Mutating an antibody Fv against a DUF6892 domain-containing protein

The starting design was an antibody Fv seated across an acidic loop and a neighbouring aromatic patch of a DUF6892 domain-containing protein. All structures here were predicted, and the binding outcomes were computed from them, not measured.

Target: MFRDFNFKLLVIDKLMYQDKVIQPRFRIADVLHAKGATGDLWKYLYEQDLLYTVLEEARQYFTDLEITPDQLAAVDELTTDGGLEIYHQCSPFWDGEDDLFDVTSLDDLALLPNLRVIHGGDEAMMAAPGAEDILKARGIAVG

Starting design: VH: QVQLVQSGAEVKKPGASVKVSCKAFGYTDTTLKLHWVRQAPGQGLEWVGWIRPKTGATNYAQKFQGRVTMTRDTSISTAYMELSRLRSDDTAVYYCARNDTSGPGAIIWGQGTMVTVSS VL: DIQMTQSPSSVSASVGDRVTIACRASESIINFLNWYQQRPGKAPQLLIYAASNLLSGVPSRFSGSGSGTDFTLTINSLQPEDFATYYCQQTFRLRWTFGGGTKLEIK

Binder residues are marked HC (heavy chain) or LC (light chain) and numbered sequentially along each chain; unmarked residues are the target's. HC T31, HC L32, HC K33, HC H35 and HC R52 gathered around the loop from G96 to D99, while HC P104 lay against W42, L51 and Y52. The LC covered W42, H88, F93 and W94 and formed a salt bridge to D81. Each mutant was made from, and compared with, the best design so far, called the parent.

The first mutant was LC N53->V/R93->N. LC N53 had rested on W42, and LC R93 had supplied the salt bridge to D81. The pair was expected to weaken binding and was dropped. LC V53 still touched W42, but LC N93 found no steady partner. Losing the charge pair was the likely cost, although the mutations were not tested separately.

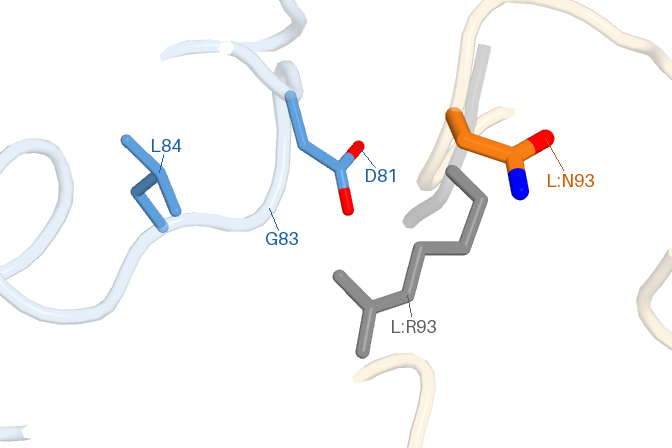
LC R93->N near target D81, G83 and L84, with the old side chain gray, the new one orange and target residues blue. Throughout, dashed lines are the polar contacts of just the one model drawn; some don't hold up in repeat predictions, and the text doesn't count them.

In LC I30->K/Y49->V, the CDR-L1 isoleucine had lain against F93 and the framework tyrosine against W42. Predicted binding went up, and this mutant became the parent. LC K30 hydrogen-bonded to H88, while the smaller LC V49 stayed on W42. The new polar contact, the reduced bulk or both could have helped.

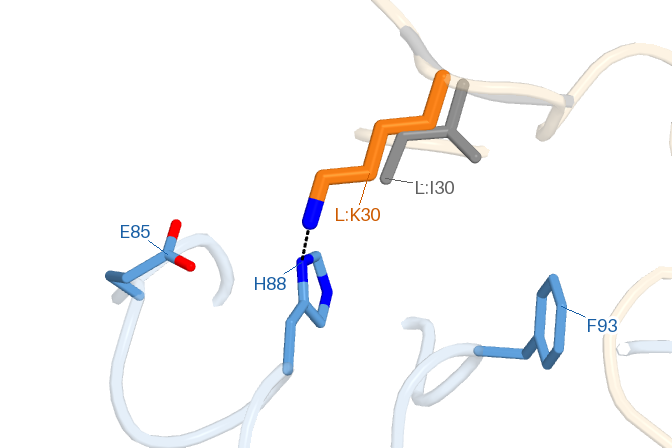
LC I30->K with target E85, H88 and F93.

HC P104->W replaced a CDR-H3 proline that now sat among L51, Y52, F93 and D95. The mutant was modelled as about as good a binder as the parent and was not kept. The tryptophan lay against W42 and Y46 instead, apparently trading one patch of contact for another of similar worth.

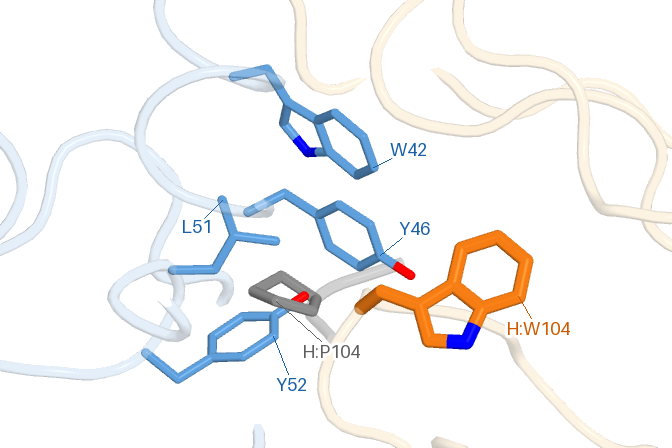
HC P104->W with target W42, Y46, L51 and Y52, the old binder laid onto the new pose.

LC L94->M changed a CDR-L3 leucine that had touched G96 and E97. With this mutation the predicted interaction was reinforced, and it was carried forward. The methionine reached G82 and W94, suggesting that a flexible, unbranched side chain fitted this surface better than branched leucine.

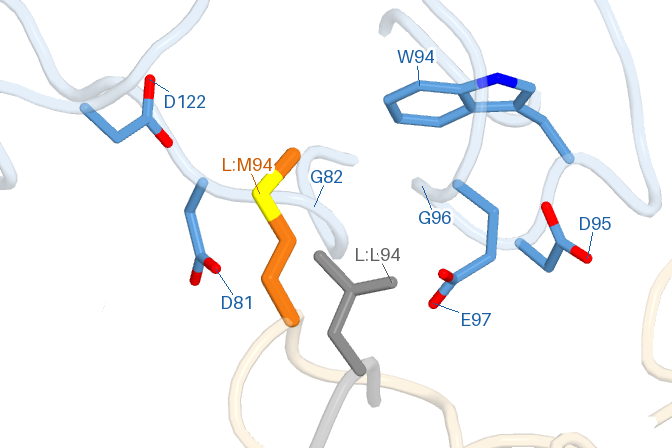
LC L94->M among target G82, W94, G96 and E97.

HC N99->D altered a CDR-H3 asparagine that had hydrogen-bonded to D95. Our model estimated that it diminished binding, so the parent stayed. The aspartate touched E97 and put a negative charge close to D95, while HC P104 came away from L51 and Y52. The two side chains are nearly alike in shape, so replacing a hydrogen-bond donor with a repelling charge probably did the harm.

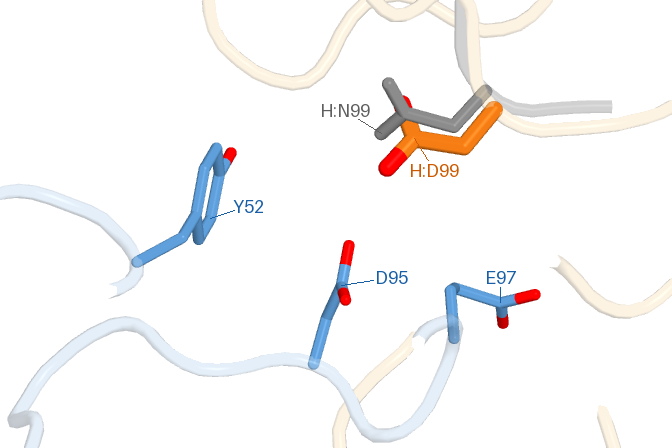
HC N99->D with target Y52, D95 and E97.

Next came LC F32->I/R93->K. The phenylalanine had contacted H88 and F93, and the arginine had paired with D81. Binding was expected to stay much as it was, and neither mutation was kept. LC I32 retained F93, and LC K93 preserved the salt bridge. Together with the earlier asparagine mutant, this suggested that a positive charge facing D81 mattered more than which residue supplied it.

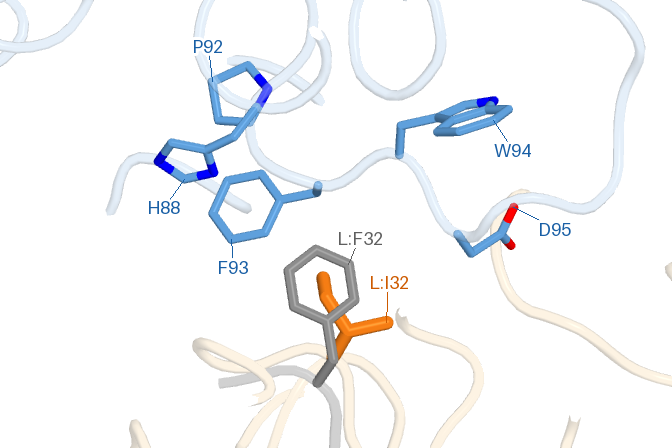
LC F32->I with target H88, F93, W94 and D95.

HC I107->K changed a CDR-H3 residue that had no steady contact with the target. Computed binding rose, making this the new parent. The lysine had no steady partner either. Elsewhere, HC R52 and HC N99 gained contacts with E97 and LC A50 met F93, while the bond from LC K30 to H88 was among those lost. The contacts offered no direct explanation, though added positive charge near an acidic target, or a shift in the loop, may have contributed.

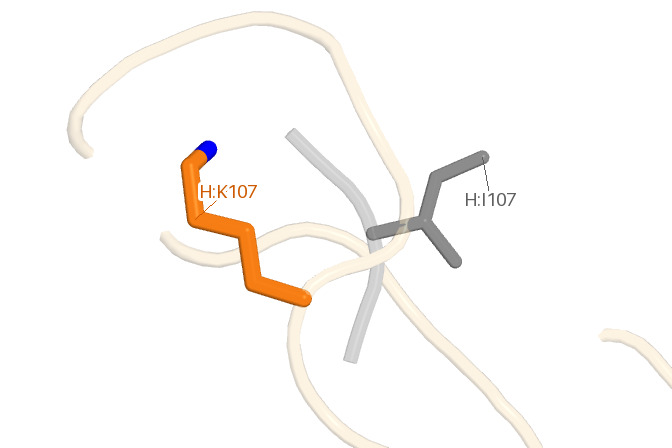
HC I107->K, the old binder laid onto the new pose, with no target residue close enough to draw.

LC N53->Q lengthened the CDR-L2 amide that rested on W42. The mutant was predicted to bind about as well as the parent, which was retained. Glutamine also lay against W42, so its extra reach seemed to offer little.

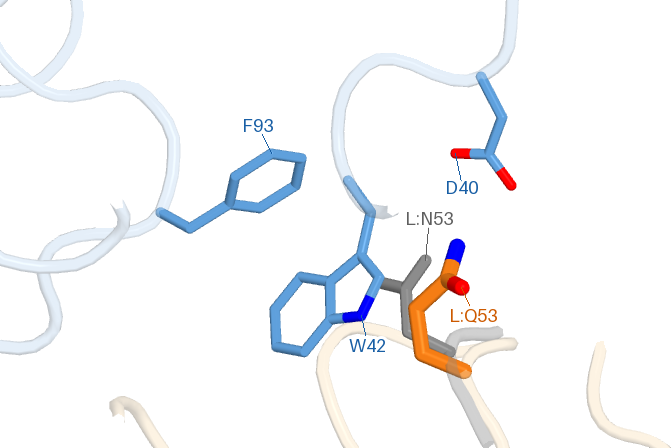
LC N53->Q with target D40, W42 and F93.

HC T31->H replaced a CDR-H1 threonine that had touched D99. The modelled binding was essentially undisturbed, and the mutation was set aside. Histidine contacted both D98 and D99. Elsewhere LC K30 regained H88 but LC R93 lost its salt bridge, so gains and losses may have cancelled.

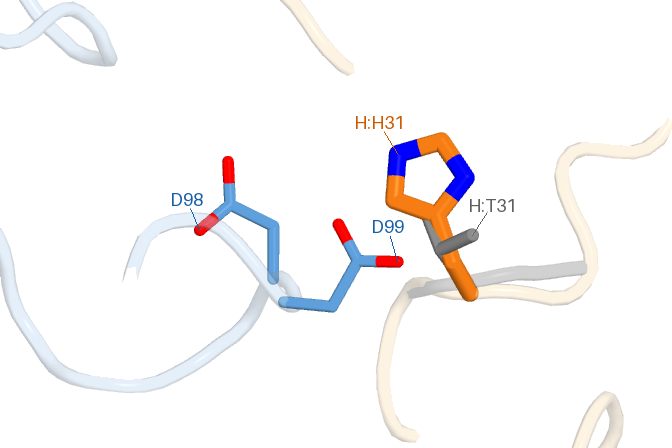
HC T31->H beside target D98 and D99.

HC T31->S removed a methyl group from the same threonine beside D99. Our model estimated no real change in binding, and threonine stayed. Serine kept the D99 contact. With both a larger and a smaller residue tolerated, this position appeared undemanding about size.

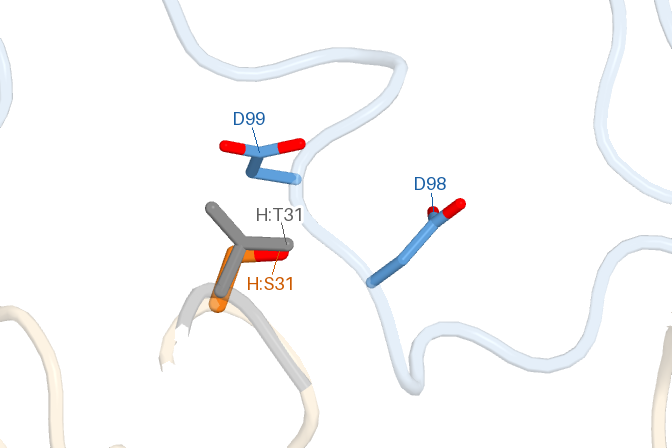
HC T31->S beside target D98 and D99.

HC W50->A/R52->A shortened two CDR-H2 side chains. The tryptophan had leaned on E123, while the arginine had formed a salt bridge with E123 and hydrogen bonds to the backbone of E97 and D98. The pair was expected to leave binding about the same and was not adopted. Neither alanine held a steady contact, but HC T55 met A127, HC A57 met E123, and HC T31 made a backbone hydrogen bond with D99. These neighbours may have compensated, a reminder that a well-connected residue need not be essential.

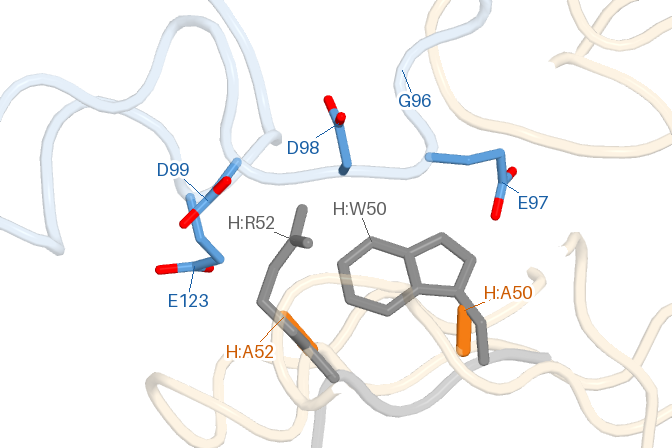
HC W50->A/R52->A with target E97, D98, D99 and E123.

LC V49->Y restored the starting tyrosine where valine had been touching W42. Predicted binding fell, so valine remained. The tyrosine also touched W42, but contacts shifted elsewhere, with HC P104 losing L51 and HC L32 losing E97. The larger ring may have altered how the Fv sat. This single reversal supported a role for valine in the earlier double mutant, while leaving the contribution of LC K30 unresolved.

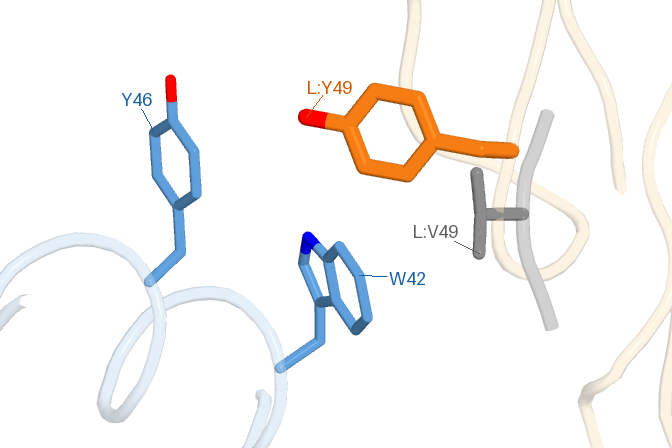
LC V49->Y with target W42 and Y46.

HC G103->I/LC V49->Y combined that mutation beside W42 with one at a CDR-H3 glycine that had only grazed L51 and Y52. The mutant was a worse predicted binder than the parent and was dropped. HC I103 merely brushed Y52, LC Y49 stayed on W42, and HC P104 lost W42 and L51. Since tyrosine alone had been unfavourable, the isoleucine could not be blamed, but it provided no rescue.

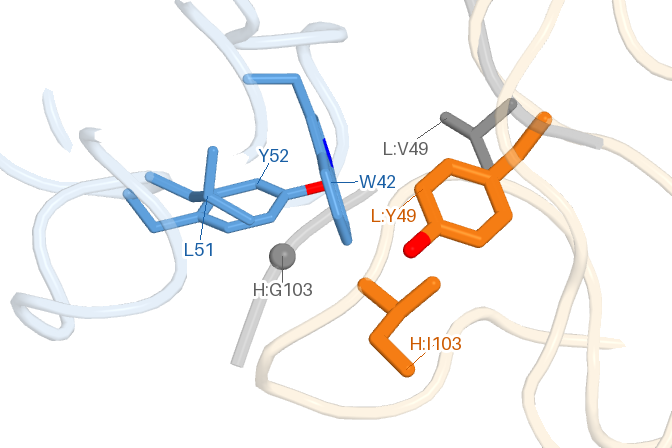
HC G103->I/LC V49->Y with target W42, L51 and Y52.

LC W96->Q replaced a CDR-L3 tryptophan that made only light contact with E97 in the parent. The mutation undermined the predicted interaction and was not kept. Glutamine hydrogen-bonded to E97, yet LC M94 lost W94 and G96. The ring may have braced the surrounding loop, a service apparently worth more than the new bond.

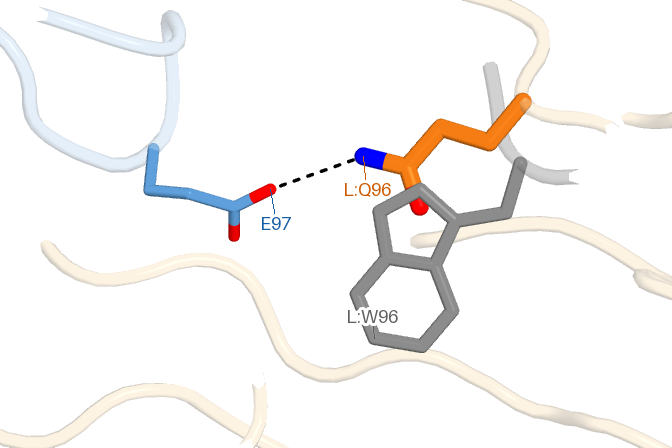
LC W96->Q beside target E97.

HC R52->H changed the arginine that engaged E123 and the backbone of E97 and D98. Our model estimated that binding was about unchanged, and the parent stood. Histidine hydrogen-bonded to D102, while HC T55 reached A127 and HC A57 reached M126. As with the alanine pair, CDR-H2 seemed able to find substitute contacts.

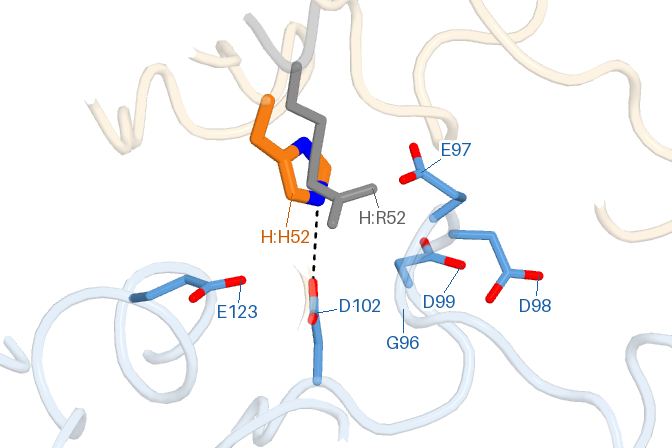
HC R52->H with target E97, D98, D102 and E123.

The best design overall carried HC I107->K and LC I30->K/Y49->V/L94->M. It was predicted to bind far better than the start, and its interface was modelled with confidence.

Final design: VH: QVQLVQSGAEVKKPGASVKVSCKAFGYTDTTLKLHWVRQAPGQGLEWVGWIRPKTGATNYAQKFQGRVTMTRDTSISTAYMELSRLRSDDTAVYYCARNDTSGPGAKIWGQGTMVTVSS VL: DIQMTQSPSSVSASVGDRVTIACRASESIKNFLNWYQQRPGKAPQLLIVAASNLLSGVPSRFSGSGSGTDFTLTINSLQPEDFATYYCQQTFRMRWTFGGGTKLEIK

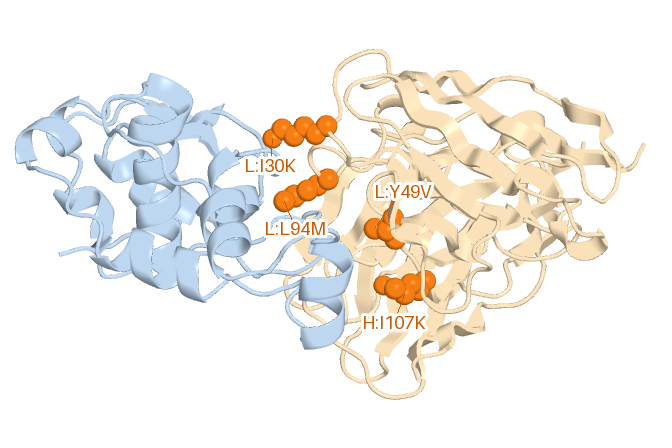
The final complex, with the target pale blue, the binder pale orange and side chains that differ from the start as orange spheres.

Against this target, the predictions favoured hydrogen-bond donors and positive charge facing the acidic surface: a neutral amide at HC 99 beside D95, arginine or lysine at LC 93 opposite D81, and lysine at HC 107 despite its lack of steady contact. HC K33 and HC H35 held E97, though neither was varied. Around the aromatic residues, they favoured compact valine at LC 49 against W42, flexible methionine at LC 94 against W94, and tryptophan retained at LC 96. Lysine at LC 30, finally paired with E85, fitted the charge pattern but was never tested alone. HC 31, HC 50, HC 52 and HC 104 tolerated the substitutions tried. The changes to avoid, by these predictions, were an acid beside D95, a bulky tyrosine at LC 49, trading the LC 96 ring for an amide and, probably, leaving D81 without a positive partner.